Nanobody changes against a GNAT family acetyltransferase

The site on this target, a GNAT family acetyltransferase from Streptomycetaceae, posed a problem of mixed chemistry. Its helices, strands and loops placed arginines and acidic residues alongside aromatic and small nonpolar side chains. A binder covering such a surface has to shield greasy groups from water without leaving charged ones stranded. All structures and binding effects described here were computed, and none was measured.

Target sequence: MTRVVVERWQVLRTVRLRALADSPGAFGATWQGEQRQPEAFWRARAEQGCWFLAHDGGGHPVGVVAAVAAPSGEPAERQLDAMWVEPRWRGRGVGEALAGAVLAWAAEQGADRVSLTVVDGNDAARGLYLRLGFRPTGEREPRPRDPGRWRERMRVGLAGPGSGLAGARGR

Starting nanobody (VHH) sequence: QVQLQESGGGLVQPGGSLRLSCAASGDTSLYYSMGWYRQSPGKQRELVATIKDDGSPSHVYSVKGRFTISRENAKNAWYLQMNSLKPEDTGVYYCHAESELSPSSWGQGTQVTVSS

Computed backbone of the complex, before any changes:
């Protein structure tokens, strides 16, 4: 796992565009909308959250995730967002490792919980998050861009602040 | 960071038309969807129409064929053309911008009243 610093915005752009091309239904943004964006956009994106990359044995990015402020604004909560794993690397623990990096980082920031949303029908992602101890909150909403599709909020509690290994543990 | 201002609301008779405008100040490039919501008295705010970062519009069933969302990138603005207005379209219309990684931004609202 590596964190993306803003100077490496081009690596973020490359992996993000692959994610949008591969899984257009999993994201709000589109490949067409992002591929034309200038350097300033990508530097801003890299600063907006804490990004983690997974690499193969040759150092090529094969997965990405972001940790961001929760919509609630509560400092004790962080949100996992923008998760993607290269198709040929799925089912090999990459998603778990990426989510684990987010949970560890959130715990070190003093958060006591991490939330996310999963679009209905994405059973693979939902299963991944259930295995990591995330549970549905009961909150569901239609997607504003596609109101015929719904998303479900899930949450996991973290061990106390400063553990660094609080991730994956459920409450 | 993005500030939104609506205009174009007003009083109109059934069957009439209005054009709502939303002007954004600030950088909208991080927002993947712009749109319009409305709130009738005593009801919750509901989606009306959206336009995505690739220009694709979407309208809810109750306004499809009567309302058209559009975007003018050069002016950092988007619009809702409302035709064949009905009394049930009465409410406060809010423009909205959504980002994948940031909180949504909302305008302050503009009143639309459809009355005979």
């Amino acid at each position: 796992m590596t964190r993306v610093v803003v100077e490496r915005w081009q690596v973020l752009r490359t992996v993000r565009l692959r994610a949008l091309a591969d899984s257009p239904g999993a994201f709000g943004a589109t490949w067409q909308g992002e591929q034309r964006q200038p350097e300033a956009f990508w530097r801003a994106r890299a600063e907006q959250g804490c990004w983690f990359l997974a690499h193969d044995g040759g150092g090529h990015p094969v997965g990405v995730v972001a940790a961001v402020a929760a919509p609630s604004g509560e400092p004790a909560e962080r949100q996992l967002d923008a998760m993607w794993v290269e198709p040929r690397w799925r089912g090999r623990g990459v998603g778990e490792a990426l989510a684990g990096a987010v949970l560890a980082w959130a715990a070190e920031q003093g958060a006591d919980r991490v939330s996310l949303t999963v679009v209905d029908g994405n059973d693979a992602a939902r299963g991944l998050y259930l295995r990591l101890g995330f549970r549905p909150t009961g909150e569901r909403e239609p997607r504003p861009r596609d109101p015929g599709r719904w998303r479900e909020r899930m949450r996991v509690g973290l061990a106390g602040p400063g553990s660094g290994l609080a991730g994956a543990r459920g409450r | 960071q993005v500030q939104l201002q609506e205009s174009g609301g007003g009083l109109v008779q059934p069957g009439g038309s209005l054009r709502l405008s939303c002007a954004a100040s600030g950088d909208t490039s991080l927002y993947y969807s712009m749109g319009w919501y409305r709130q009738s008295p005593g009801k919750q705010r509901e989606l009306v129409a959206t336009i995505k970062d690739d220009g694709s519009p979407s309208h809810v069933y109750s306004v499809k064929g009567r309302f058209t969302i559009s975007r003018e990138n050069a002016k950092n603005a988007w619009y809702l053309q409302m035709n064949s207005l009905k009394p049930e379209d009465t409410g406060v219309y809010y423009c909205h911008a959504e980002s994948e990684l940031s909180p949504s931004s909302w305008g302050q609202g503009t009143q639309v009243t459809v009355s005979s």

Residues were numbered sequentially along each chain, with no antibody numbering scheme. Every change was made in the binder, and each variant was built on and compared with the best design so far, called the working design. At first this was the starting nanobody, which the model could not place on the target with confidence.

1. With the working design as the baseline, Glu100Ile lowered predicted affinity for the target. The change replaced a carboxylate in CDR3 with a branched hydrocarbon, giving up the capacity for salt bridges and side-chain hydrogen bonds. Neither version had a reliable pose, so the loss could not be traced to a contact. Glu100 was kept.

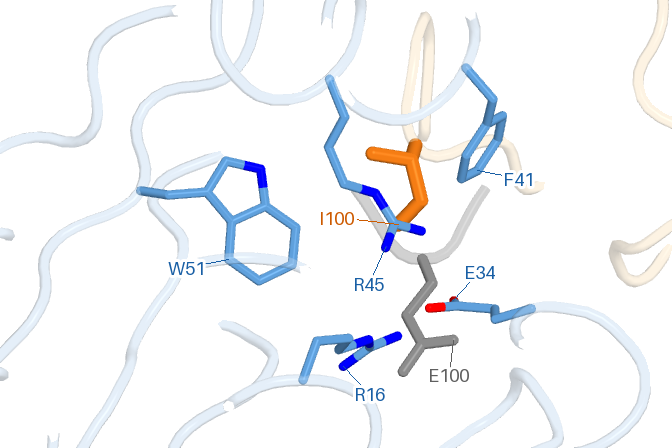
Glu100Ile near target Arg16, Glu34 and Trp51, with the old binder laid onto the new pose, the old side chain in gray, the new one in orange and target residues in blue. These views use one predicted model apiece and draw its polar contacts as dashes; the text counts only contacts that most of the models share.

2. The modelled interaction made by the Leu30Met/Glu100Asn/Ser102Tyr variant lost strength against the working design. CDR1 received a more flexible nonpolar side chain, while CDR3 lost a charge and gained an aromatic ring. The placement remained uncertain, and the three effects could not be separated. None of the changes was kept.

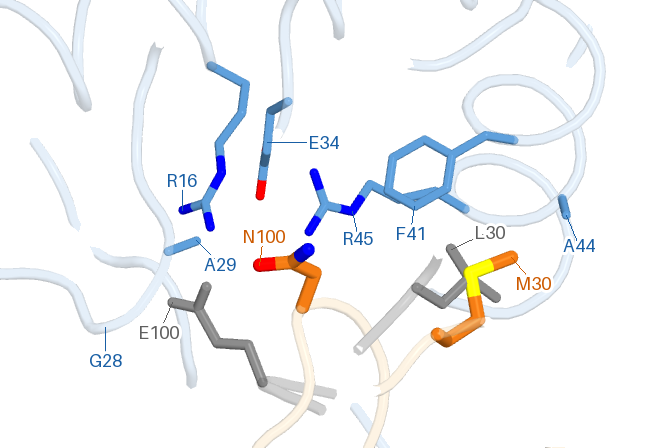
Glu100Asn and Leu30Met, shown with target Arg16, Gly28, Phe41 and Arg45.

3. The computed result for Asp54Glu was weaker binding to the target. This CDR2 change preserved the negative charge but moved it outward by one methylene group. Reach or flexibility may therefore have mattered, although there was no trustworthy pose to show how. Asp54 stayed.

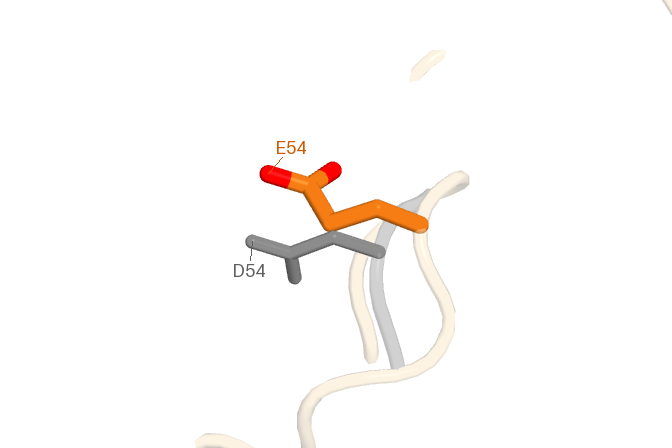
Asp54Glu, with the old binder laid onto the new pose and no target residue close enough to be drawn.

4. When Leu30Thr/Tyr32Phe was made, binding was predicted to be poorer. Both changes lay in CDR1, where position 30 became smaller and more polar and position 32 lost its hydroxyl but kept its ring. The nanobody still had no settled position on the target, so no contacts explained the result. Both changes were dropped.

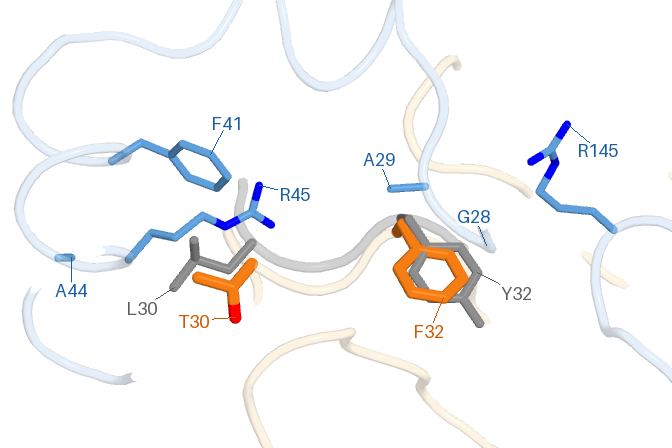
Tyr32Phe and Leu30Thr, shown with target Gly28, Ala29, Phe41 and Arg145.

5. With Glu98Met/Ser102Thr, the binder was predicted to rank below the working design. The pair removed an acid from CDR3 and added a methyl group to a small polar residue in the same loop. Losing the charge was the larger chemical step, but without a dependable pose or separate tests neither change could be blamed. The working design was unchanged.

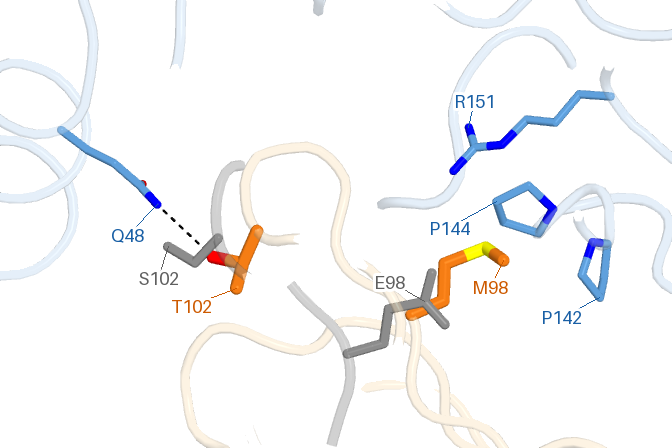
Glu98Met and Ser102Thr, shown with target Gln48, Pro144 and Arg151.

6. Tyr32Lys was predicted to disfavor complex formation. A flat aromatic ring in CDR1 gave way to a flexible, positively charged chain. That might suit an arginine-rich site poorly, but the placement was again too uncertain to support a specific explanation. Tyr32 was retained.

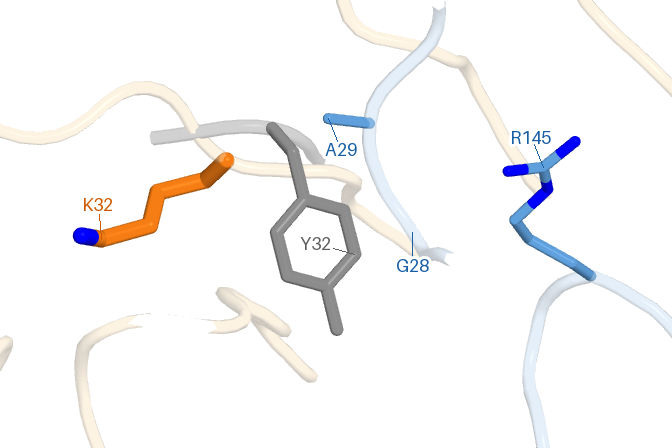
Tyr32Lys, shown with target Gly28, Ala29 and Arg145.

7. Relative to the working design, Leu30Phe raised predicted affinity for the target. The leucine version had lacked a reliable pose, whereas this variant had one, with the CDR1 phenylalanine lying against Phe41, Ala44, Arg45 and Gln48 on a target helix. A broad, rigid ring can cover an aromatic neighbor, a methyl group and the hydrocarbon stems of long polar side chains together. It probably anchored the loop in a way that leucine could not. This variant became the working design.

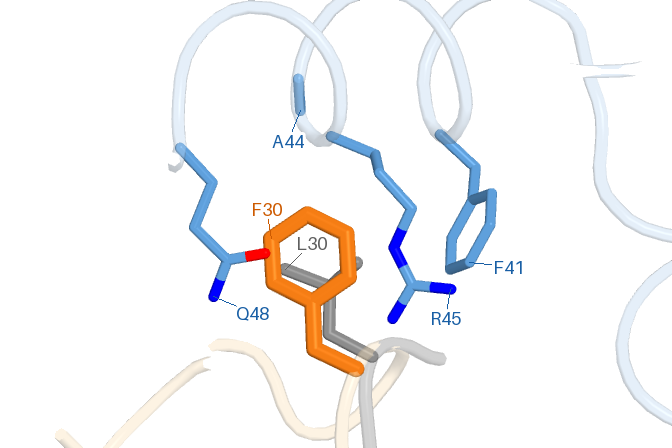
Leu30Phe, shown with target Phe41, Ala44, Arg45 and Gln48.

8. The interaction made by the Phe30Leu/Tyr32Asp/Pro103Trp variant lost a great deal of predicted strength against the working design. Beforehand, binder Phe30 had covered its helical patch, Tyr32 had rested on target Gly28, Ala29 and Arg145, and Pro103 in CDR3 had touched target Pro71. Afterward the pose was no longer reliable. Restoring leucine undid the previous gain and could alone account for the lost pose, so little could be concluded about the other two changes. All three were discarded.

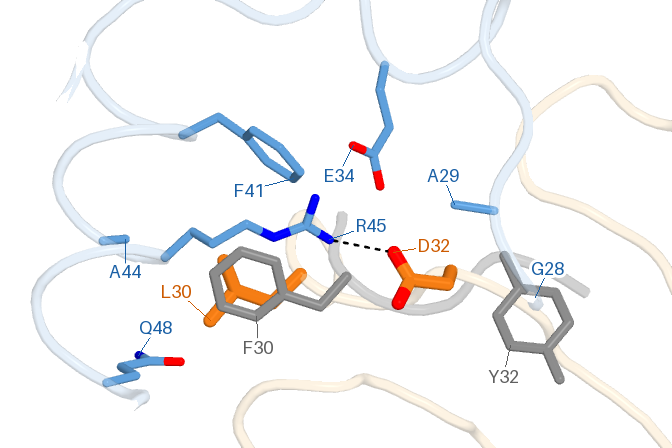
Tyr32Asp and Phe30Leu, shown with target Gly28, Ala29, Phe41 and Arg45.

9. For Ser29Gly/Leu101Ile, the calculation gave much weaker binding to the target. Binder Ser29 in CDR1 had lain against target Phe41, and Leu101 in CDR3 had nestled among target Arg45, Gln48, Trp51, Val68 and Asp81. The variant could no longer be placed with confidence. Glycine may have loosened CDR1, or isoleucine, which branches closer to the backbone, may have fitted the leucine's niche badly. The pair did not distinguish these possibilities and was not kept.

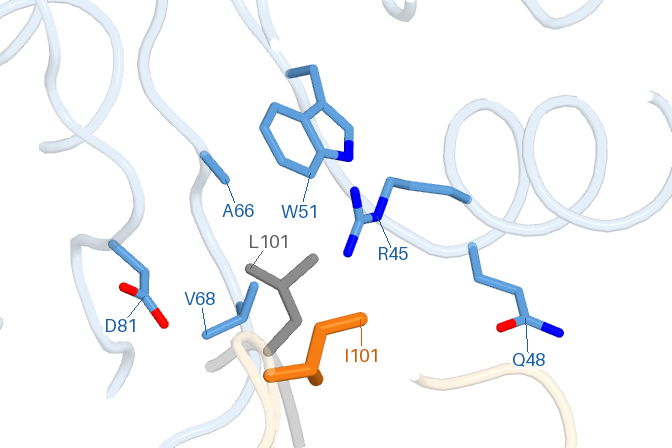
Leu101Ile, shown with target Arg45, Gln48, Trp51, Val68 and Asp81.

10. Once Lys52Arg/Ser58Lys was introduced, binding was expected to be better. In CDR2, Lys52 had pressed against target Arg145, putting two positive charges close together. Arg52 kept that contact and the like-charge pairing, but it also hydrogen-bonded to the backbone of target Phe27 and Gly28 and leaned on target Thr30. Lys58 just grazed target Arg145 and Asp146, where the serine had made no lasting contact. Arginine's several hydrogen-bond donors suit the exposed carbonyls of a loop and offered a plausible explanation, although neither change was tested alone. Both entered the working design.

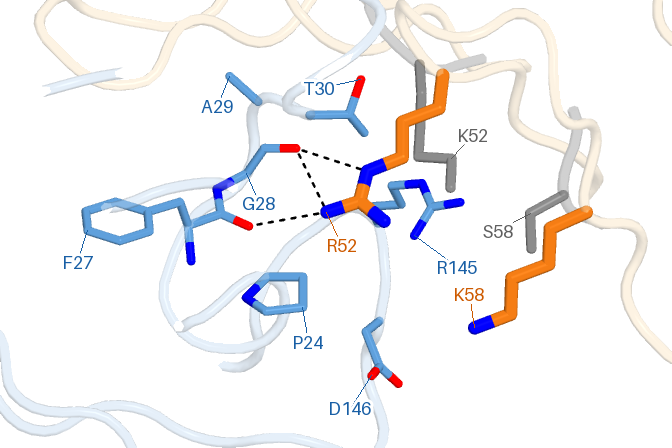
Lys52Arg and Ser58Lys, shown with target Phe27, Gly28, Thr30, Arg145 and Asp146.

11. With Phe30Tyr, the binder fell far below the working design in the predicted ranking. The ring still met target Phe41 and Ala44 but no longer reached Arg45 or Gln48, and elsewhere binder His96 lost its contact with target Pro144. The only chemical difference was a hydroxyl, whose bulk or need for a hydrogen-bond partner may have shifted the ring and the binder with it. Being aromatic was evidently not enough here, and Phe30 stayed.

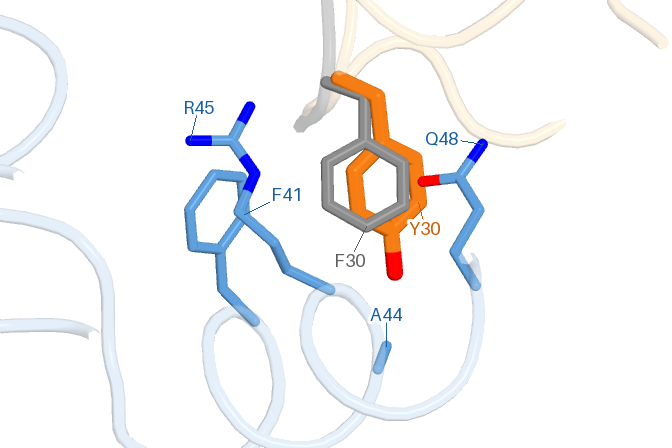
Phe30Tyr, shown with target Phe41, Ala44, Arg45 and Gln48.

12. Met34Leu favored complex formation in the model. Neither side chain at this CDR1 position made a lasting contact with the target, so the contacts did not explain the gain. This residue usually points into the core of a nanobody, and the less flexible leucine may have supported the loop from beneath. The change was carried forward.

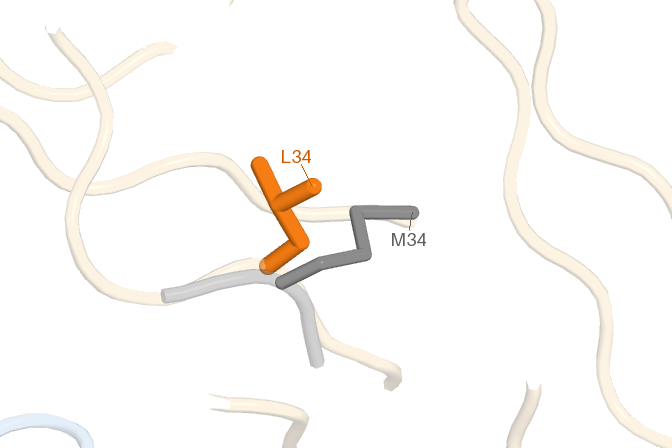
Met34Leu, with no target residue close enough to be drawn.

13. Against the baseline of the working design, Tyr32Thr lowered computed affinity. Threonine touched the same target residues as tyrosine, Gly28 and Ala29. The variant even gained contacts, with binder Tyr37 on target Pro142 and binder Leu47 and Thr50 on target Pro144. These did not explain the decline, and they showed that extra contacts need not mean a better design. Tyrosine may have covered the target loop more fully, and it was kept.

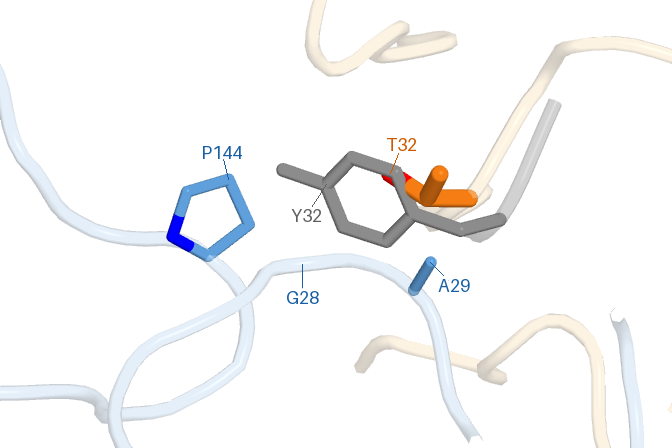
Tyr32Thr, shown with target Gly28, Ala29 and Pro144.

14. The predicted interaction made by the Ser29Ala/Gly55Asp/Ser102Ile variant gained strength over the working design. Binder Ser29 had only brushed target Gln37 and Phe41, whereas alanine sat against the Phe41 ring. In CDR2, Asp55 formed a salt bridge with target Arg36, where glycine had made no steady contact. In CDR3, Ile102 packed against target Gln48, which serine had scarcely reached. Meanwhile binder Phe30 lost contact with target Arg45, and Leu101 with target Gln48. Closer nonpolar packing and the new charge pair probably outweighed those losses, but no single change could be credited. All three were adopted.

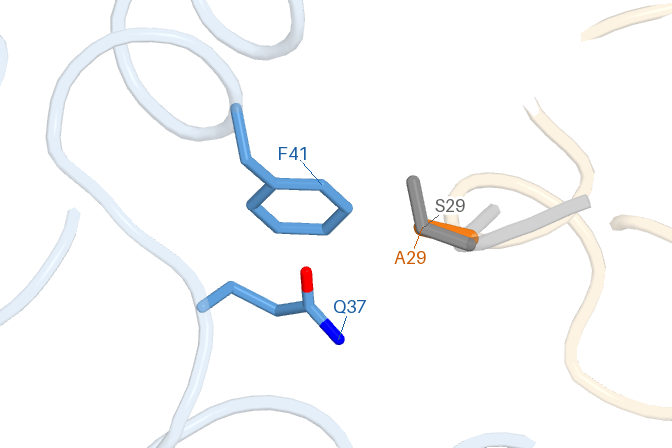
Ser29Ala, shown with target Gln37 and Phe41.

15. The computed outcome for Ser33Pro/Thr50Asn was far weaker binding. Position 33 in CDR1 made only glancing contact with target Arg145 in either form. In CDR2, Asn50 still lay against that arginine but lacked the hydrogen bond made by threonine. CDR1 also shifted: binder Ala29, Phe30 and Tyr32 lost contact with target Phe41, Gln48 and Gly28, respectively. Phe30 instead picked up target Pro38 and Ala40, and binder Tyr31 met target Arg36. Proline's backbone constraint, the missing hydrogen bond or both may have been responsible. Neither change was kept.

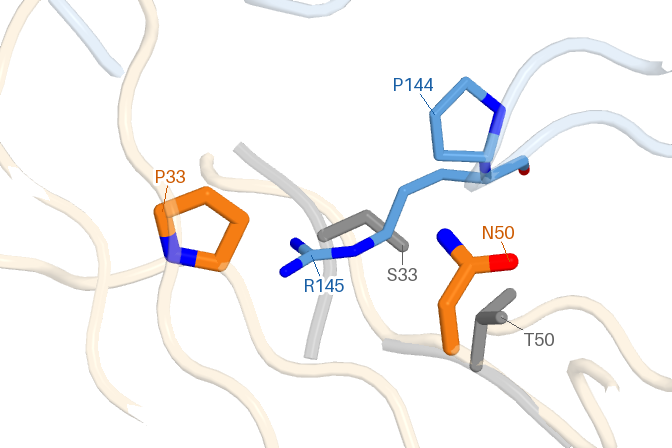
Thr50Asn and Ser33Pro, shown with target Pro144 and Arg145.

16. When Asp54Gly was made, binding was predicted to be much poorer. Asp54 had packed against target Thr30 and Gln32, while glycine only skimmed those residues and Arg36. Neighboring binder Asp53 lost its packing on target Ala29 and its hydrogen bond to the backbone of target Thr30, although its own backbone gained a bond to that threonine. Binder Thr50 also lost its hydrogen bond to target Arg145. Since the longer glutamate had fared worse too, aspartate's particular size may have helped hold CDR2 in register. Asp54 was retained.

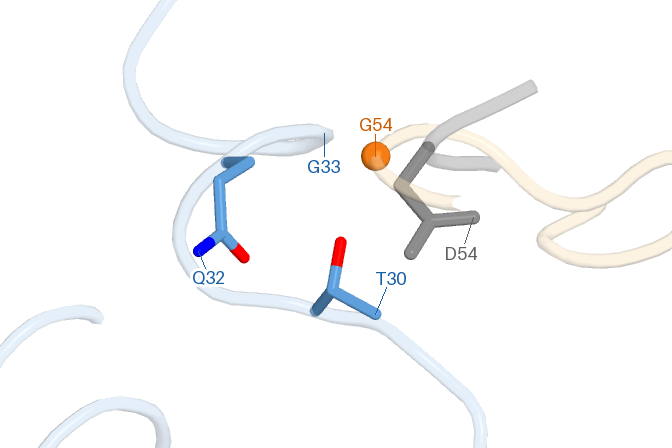
Asp54Gly, shown with target Thr30, Gln32 and Gly33.

The best design overall was variant 14, which differed from the start by Ser29Ala/Leu30Phe/Met34Leu/Lys52Arg/Gly55Asp/Ser58Lys/Ser102Ile. Its predicted binding was far better than that of the starting nanobody, and its interface was modelled with confidence.

Final sequence: QVQLQESGGGLVQPGGSLRLSCAASGDTAFYYSLGWYRQSPGKQRELVATIRDDDSPKHVYSVKGRFTISRENAKNAWYLQMNSLKPEDTGVYYCHAESELIPSSWGQGTQVTVSS

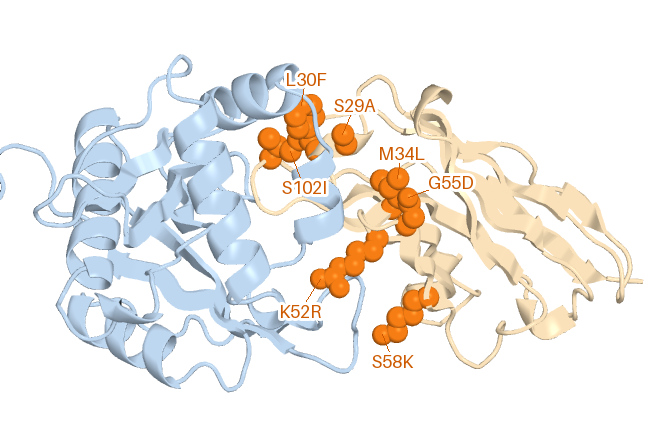
The whole final complex, with the target in pale blue, the binder in pale orange and the side chains that differ from the start as orange spheres.

The predictions favored a binder that combined closely fitted nonpolar side chains with well-placed polar ones. In CDR1, this meant phenylalanine at 30 against target Phe41, Ala44 and Gln48, a small alanine at 29 beside it, and tyrosine at 32 over target Gly28 and Ala29. Leucine was preferred at 34, away from the target. In CDR3, Leu101 sat among target Arg45, Trp51, Val68 and Asp81, and Ile102 covered target Gln48.

The favored polar side chains mostly met the target's arginines and loop backbone. Binder Asp55, Glu98 and Glu100 formed salt bridges with target Arg36, Arg151 and Arg16, respectively. Binder Arg52 hydrogen-bonded to the backbone of target Phe27 and Gly28, while Asp53 bonded to target Thr30 and Asp54 packed against it. Binder Thr50 and Lys58 both hydrogen-bonded to target Arg145, the lysine through that residue's backbone.

The predictions argued against leucine or an added hydroxyl at binder position 30, lysine or threonine at 32, lengthening or removing the side chain at 54, and a hydrocarbon in place of Glu100. They also disfavored glycine at 29, proline at 33, asparagine at 50, methionine at 98 and isoleucine at 101, though with less certainty, because each was tested only alongside another change.